Side-chain swaps in a minibinder against a YolD-like protein

The starting design is a helical minibinder of 66 residues, modelled against a YolD-like family protein from Kroppenstedtia pulmonis.

Target sequence: MNLDRFHLSHWKDLSFEERLKALQDLEHHYAKVQGRKPRNVESEKMPGLNYMGYYDPSQDIIKINEDHIKQDDFHYCCVETVIHEGRHAYQEE

Starting design: MTEEELITEFIERIEKASIELFENLSGVEYGNPEGDKRYRSKPEYVEAAQNMAKKILDELMKEAKQ

Folding the sequences together gives this model.
């Protein structure tokens, strides 16, 4: 995993799928740090930029606001969302 | 510092700051679902998370070059 992907100068050049993969890789690494199972990180269309994401215990999936991933300068909060929602996944174990 | 160590450090700093941000902005203990429901959908929370994560990344990348 390359941390540079999260710097705006690199993030802006990533495709949507590459951005989602970077977030998925972050979750994979966080799961190792916590000693837990990594969850799939998926996007979902949410009703505005104030919605960050959630952990869905029924599907066991971390969901990130699609618009935060699409916009070039909202990815820093995507990082916080992955870590926060990974925390909820840990609580379910 | 290896890339793996750098990523681990990034995650640990984000986790710690995320907990502090949550408790400071929501006024409830980390893990309380009321904090998620009431406060993590506010513009000030989104902006604070953006600024925190950017700051940590910038600091860590600068440290890695030294």
């Amino acid at each position: 995993m390359n941390l540079d992907r999260f710097h705006l100068s690199h993030w802006k050049d990533l495709s949507f799928e590459e951005r989602l993969k970077a977030l998925q890789d972050l979750e994979h690494h966080y799961a190792k740090v916590q000693g837990r199972k990594p969850r799939n990180v998926e996007s979902e269309k949410m009703p505005g930029l104030n919605y960050m994401g959630y952990y869905d215990p029924s599907q066991d999936i971390i969901k990130i606001n699609e618009d935060h991933i699409k916009q070039d300068d909202f990815h820093y909060c995507c990082v916080e969302t992955v870590i926060h929602e990974g925390r909820h996944a840990y609580q379910e174990e | 510092m290896t890339e793996e160590e750098l990523i681990t450090e990034f995650i640990e700093r984000i986790e710690k700051a995320s907990i502090e941000l949550f408790e400071n902005l929501s006024g409830v203990e980390y893990g309380n679902p009321e904090g998620d429901k009431r406060y993590r959908s506010k513009p000030e929370y989104v902006e604070a998370a953006q600024n925190m994560a950017k700051k940590i990344l910038d600091e860590l990348m600068k440290e890695a070059k030294q």

The binder's first helix lays Phe10, Ile11 and Ile14 across a nonpolar patch that includes target Leu26, Val79 and Ile83. From the second helix, Asp36 hydrogen-bonds to target His84 and His88, while Arg40 forms a salt bridge with target Glu80. The third helix runs from target Asn50 and Met52 past Tyr76 to Leu3.

Nothing here is measured in a lab: the structures are computed, and each effect is judged by how a prediction model rates the interface. All swaps are in the binder, and each mutant is compared with the best so far, called the working design.

What happens on changing serine 41 to valine? Predicted affinity stays about the same, and the swap is not kept. The loop serine only grazes target Asn50, whereas valine rests against Asn50 and Met52 and makes backbone hydrogen bonds to Asn50. Binder Arg40, Pro43 and Val46 lose contacts in that same patch, which may cancel the gain.

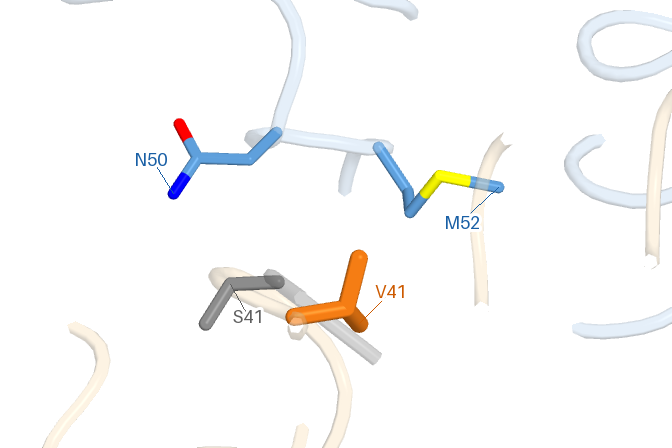
Serine 41 (gray) to valine (orange), with target Asn50 and Met52 in blue. Only one of the repeated predictions is pictured each time, with dashes for its possible hydrogen bonds; some don't hold up in repeat predictions, and the text doesn't count them.

How does glutamate 12 to leucine fare? It comes out level in the prediction, so Glu12 stays. Either side chain on the first helix only brushes target Val33, probably leaving little for a more hydrophobic residue to bury.

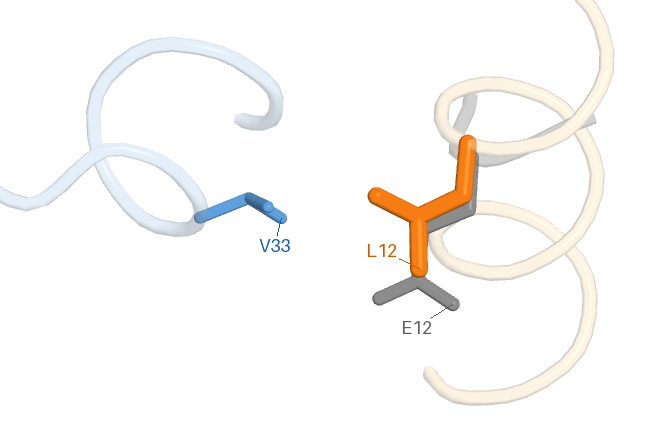
Glutamate 12 to leucine, with target Val33.

What does tyrosine 45 to lysine do? It is predicted to weaken binding and is dropped. The tyrosine, on the third helix, lies against target Met52, while lysine finds no lasting partner. A broad ring likely covers methionine better than a flexible, charged chain does. Binder Ile14 also loses touch with target Val79.

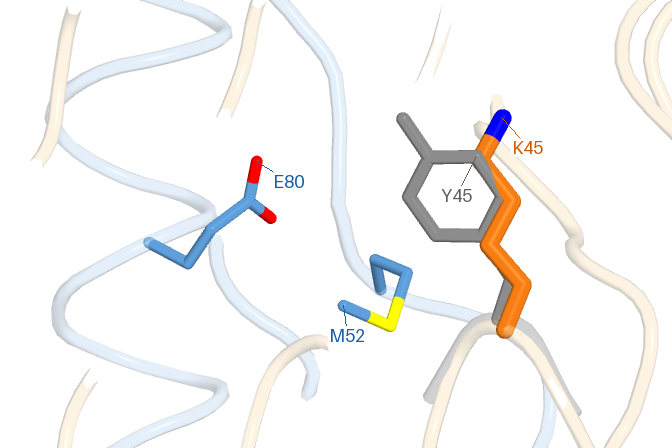
Tyrosine 45 to lysine, with target Met52 and Glu80.

What about isoleucine 7 to alanine? This mutant is a better predicted binder and becomes the working design. Isoleucine touches target Met1, Leu3 and His29, and alanine keeps Met1 and His29. Nearby, binder Glu3 shifts its hydrogen bond from target Leu3 to Asn2, and the backbone of binder Thr8 bonds to target His29. A smaller side chain may let the first helix settle more comfortably here.

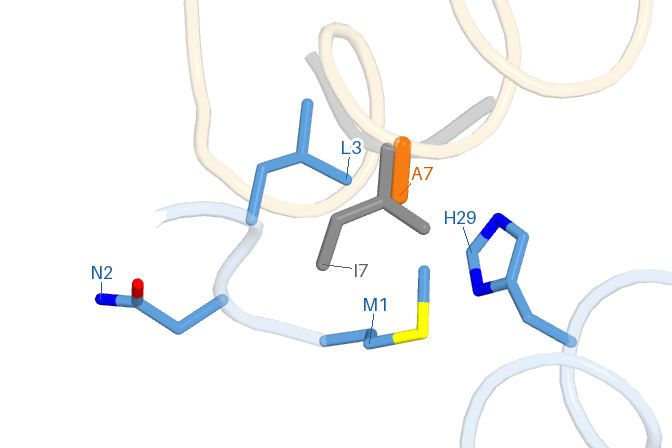
Isoleucine 7 to alanine, with target Met1, Asn2, Leu3 and His29.

What follows from combining alanine 7 to serine, phenylalanine 22 to isoleucine and valine 46 to aspartate? Predicted affinity is far lower, and none is kept. The mutant cannot be placed reliably on the target, so its contacts are unknown. Beforehand, Ala7 meets target Met1 and His29, Phe22 skims His84, and Val46 nestles among Asn50, Met52 and Phe74. A charge in that last, largely nonpolar site is a plausible cost, but no swap is isolated.

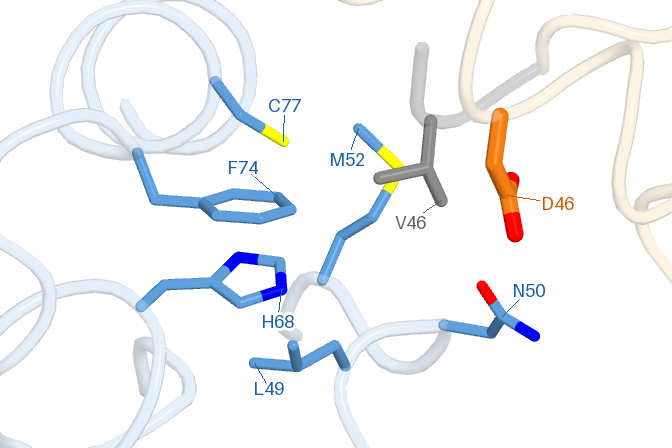
Valine 46 to aspartate, laid onto the earlier design's pose, with target residues including Asn50, Met52 and Phe74.

How do glutamate 3 to aspartate, isoleucine 14 to leucine and aspartate 36 to glutamate do together? The mutant comes out behind in the prediction and is set aside. Asp3 still bonds to target Asn2, and Leu14 still meets target Val79 and Ile83. Glu36, however, loses the hydrogen bonds to target His84 and His88, and binder Tyr30 also parts from His84. This suggests that the histidines suit the shorter acid, though the other swaps may contribute.

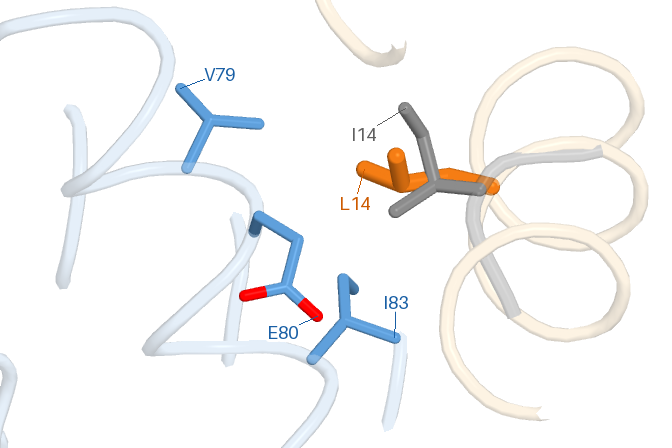
Isoleucine 14 to leucine, with target Val79, Glu80 and Ile83.

What is the effect of tyrosine 30 to serine? Predicted binding is essentially unchanged, and the tyrosine stays. This binder loop residue hydrogen-bonds to target His84 and leans on His84 and Arg87. Serine gives up those contacts but bonds to Arg87, which may compensate.

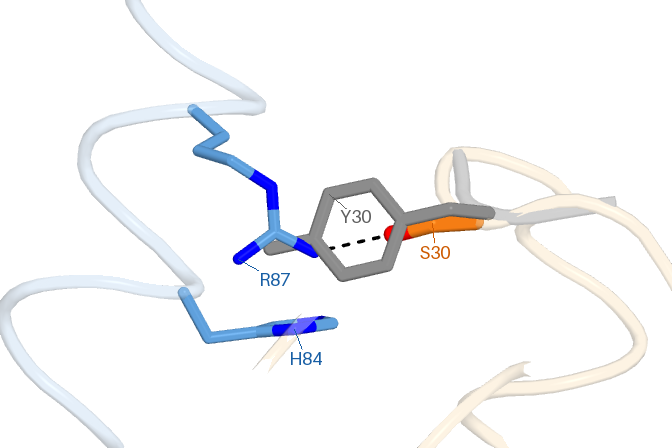
Binder tyrosine 30 to serine, with target His84 and Arg87.

Where do tyrosine 30 to phenylalanine, alanine 53 to valine and lysine 54 to glutamate lead? The prediction is roughly a tie, so the working design stands. Phe30 keeps the ring contacts with target His84 and Arg87 but lacks the hydroxyl for a hydrogen bond. On the third helix, Val53 and Glu54 both stay against target Tyr76, and the valine also reaches Val79 and Glu80. Small gains and losses may balance.

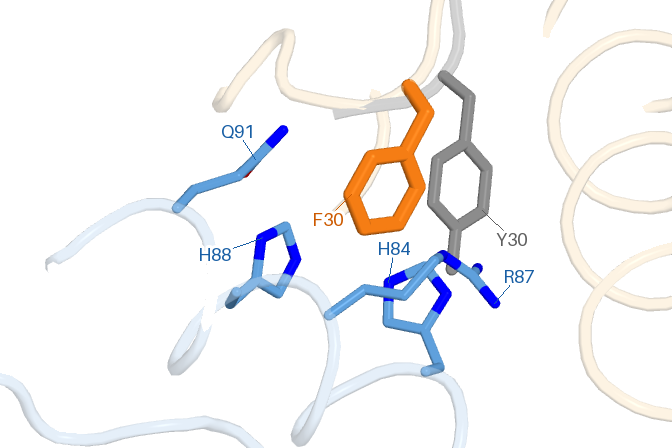
Binder tyrosine 30 to phenylalanine, with target His84, Arg87, His88 and Gln91.

What comes of leucine 57 to tyrosine? The swap is predicted to strengthen binding and joins Ala7 in the working design. Leucine, on the third helix, touches target Leu3 and Phe6. Tyrosine keeps both, extends to target His7 and Tyr76, and hydrogen-bonds to the backbone of Leu3 and His7. The site appears to suit a large ring with a polar tip.

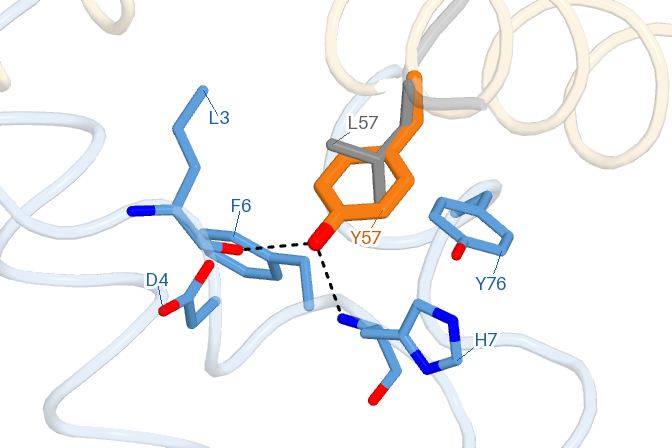
Leucine 57 to tyrosine, with target Leu3, Asp4, Phe6, His7 and Tyr76.

How does a mutant with leucine 6 to phenylalanine, aspartate 36 to alanine and lysine 54 to arginine compare? It is a far poorer predicted binder and is discarded. Binder Phe6 and Arg54 keep the old partners, target Leu3 and Tyr76. Ala36 touches target His88, but its methyl group cannot hydrogen-bond to that residue or His84. Binder Tyr30 also loses its bond to His84, despite a new salt bridge from binder Arg40 to target Glu85 close by. Removing Asp36 is again a likely cause, though it is not tested alone.

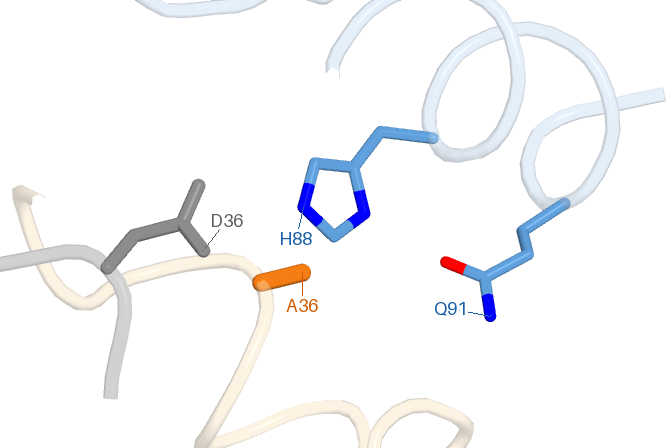
Aspartate 36 to alanine, with the old binder laid onto the new pose beside target His88 and Gln91.

What happens with glutamate 4 to aspartate? Predicted affinity hardly moves, and the swap is not adopted. Near the start of the first helix, glutamate forms a salt bridge with target Lys32. The shorter aspartate trades this for hydrogen bonds with target Met1 and His29, apparently an even exchange.

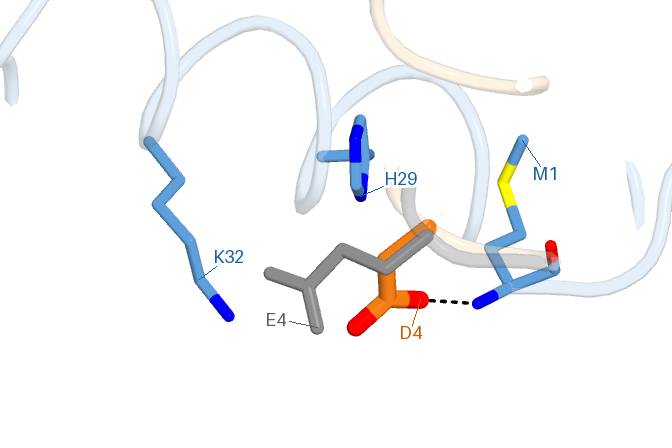
Glutamate 4 to aspartate, with target Met1, His29 and Lys32.

What do isoleucine 14 to lysine, phenylalanine 22 to tyrosine and leucine 60 to serine do jointly? They are predicted to weaken binding greatly and are left out. Lys14 keeps the contact with target Ile83 and adds a salt bridge to Glu80. Tyr22 stays by target His84, while Ser60 loses a faint touch on target Leu3. Binder Glu15 and Ser18 no longer fit closely against target Ile83 and Glu80, respectively. Burying a lysine beside the nonpolar patch may cost more than its salt bridge returns, although the swaps cannot be separated.

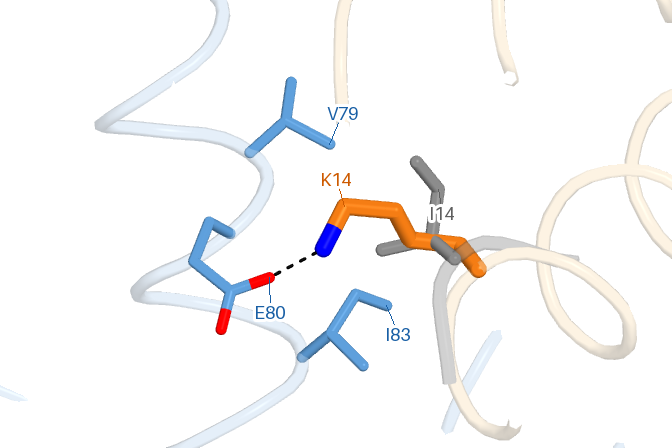
Isoleucine 14 to lysine, with target Val79, Glu80 and Ile83.

How about leucine 6 to arginine? The mutant is a comparable predicted binder, so Leu6 remains. Both side chains reach from the first helix to target Leu3. Arginine's hydrocarbon stem can probably stand in for leucine while its charge stays in water.

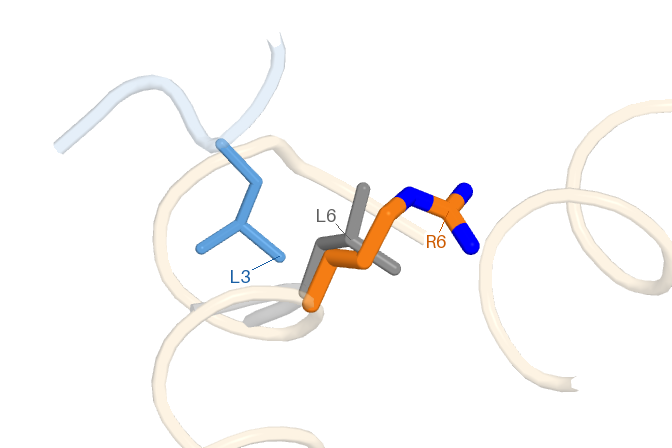
Leucine 6 to arginine, with target Leu3.

What results from glutamate 4 to aspartate, proline 33 to arginine and valine 46 to isoleucine? This mutant comes out ahead in the prediction, and all three swaps enter the working design. Asp4 repeats the exchange that makes no clear difference alone. On the second helix, where proline has no stable partner, Arg33 lies along target His88 and forms a salt bridge with Glu92. Ile46 brings more bulk to valine's site among target Asn50, Met52 and Phe74. The gain probably comes from Arg33, Ile46 or both.

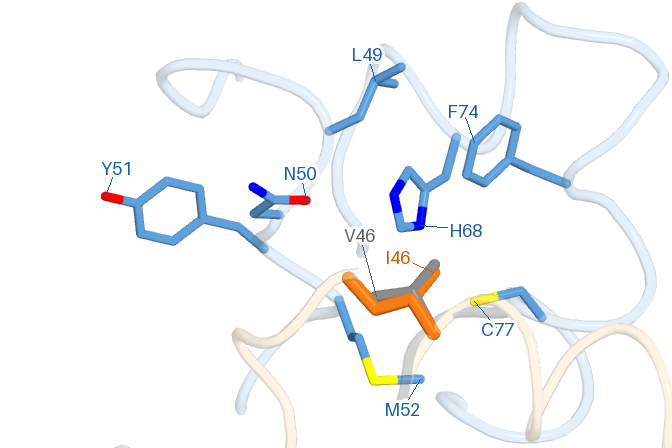
Valine 46 to isoleucine, with target residues including Asn50, Met52 and Phe74.

What does serine 41 to valine do in this working design? Predicted affinity is now lower, so Ser41 stays. Valine again replaces a glancing contact with a backbone bond to target Asn50 and a close fit against Asn50 and Met52. This time binder Glu15 loses a salt bridge with target Arg87, and binder Tyr30 leaves target His84. Engaging this loop may pull other parts of the interface out of place.

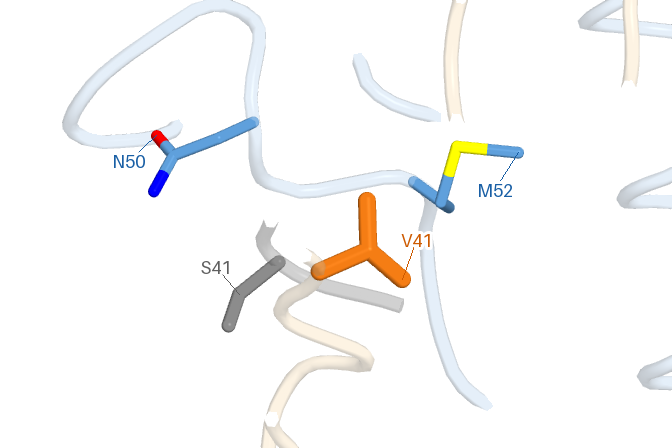
Serine 41 to valine, with target Asn50 and Met52.

How do tyrosine 30 to serine, glycine 31 to asparagine and serine 41 to valine behave together? The mutant falls far behind in the prediction and is not kept. Ser30 loses the tyrosine's hold on target His84 and Arg87, and Asn31 lacks glycine's light contact with target His88 and Gln91. Val41 engages target Asn50 and Met52 as before, but binder Arg33 loses its salt bridge to target Glu92, and binder Asp36 its bond to target His84. Altering the loops on both sides of the second helix may unseat it.

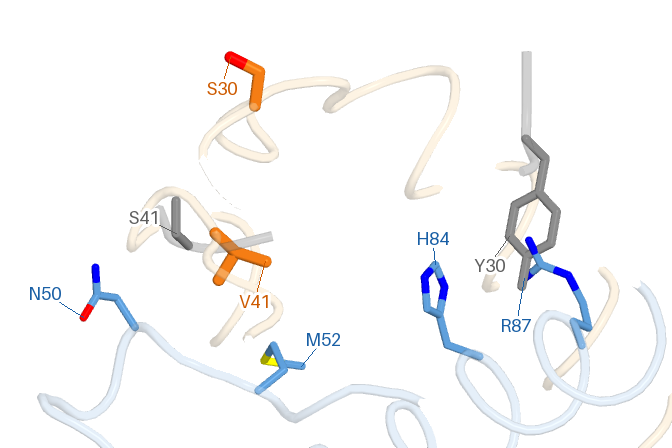
Serine 41 to valine and tyrosine 30 to serine, with target Asn50, Met52, His84 and Arg87.

The best design overall carries glutamate 4 to aspartate, isoleucine 7 to alanine, proline 33 to arginine, valine 46 to isoleucine and leucine 57 to tyrosine. It is a far better predicted binder than the start, and its interface is modelled with confidence.

Final design: MTEDELATEFIERIEKASIELFENLSGVEYGNREGDKRYRSKPEYIEAAQNMAKKIYDELMKEAKQ

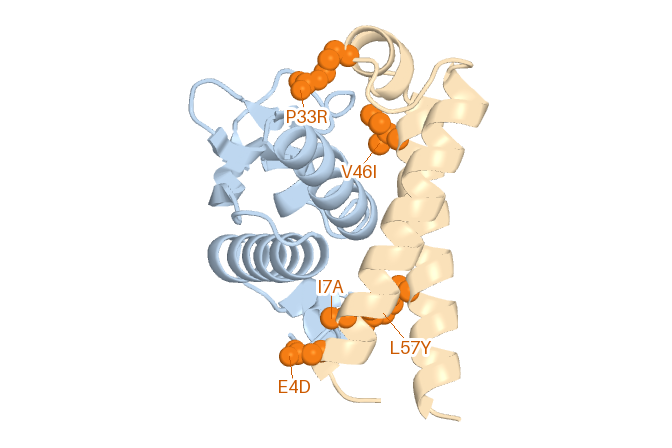
The whole final complex, with the target in pale blue, the binder in pale orange and the side chains that differ from the start as orange spheres.

Against this target, the predictions favor a small side chain at binder position 7, beside target Met1 and His29, and a tyrosine at position 57 that spans target Leu3, Phe6, His7 and Tyr76. They also prefer tyrosine to lysine at position 45, over target Met52. Each of these rests on a single swap.

Contacts and combined swaps suggest the rest. The favored design has nonpolar side chains at binder positions 10, 11 and 14 over target Leu26, Val79 and Ile83, and at position 46 against target Met52 and Phe74. Its polar anchors are Asp36 for target His84 and His88, Arg40 for target Glu80, Arg33 for target Glu92, and Gln50 for the target backbone around Tyr76.

Binder positions 4, 6, 12 and 30 each tolerate the single swap tried. The predictions disfavor combinations that replace Asp36, put a charge at position 14 or 46, or alter both loops flanking the second helix. They also give no reward for valine at position 41, whose new contacts come with losses elsewhere.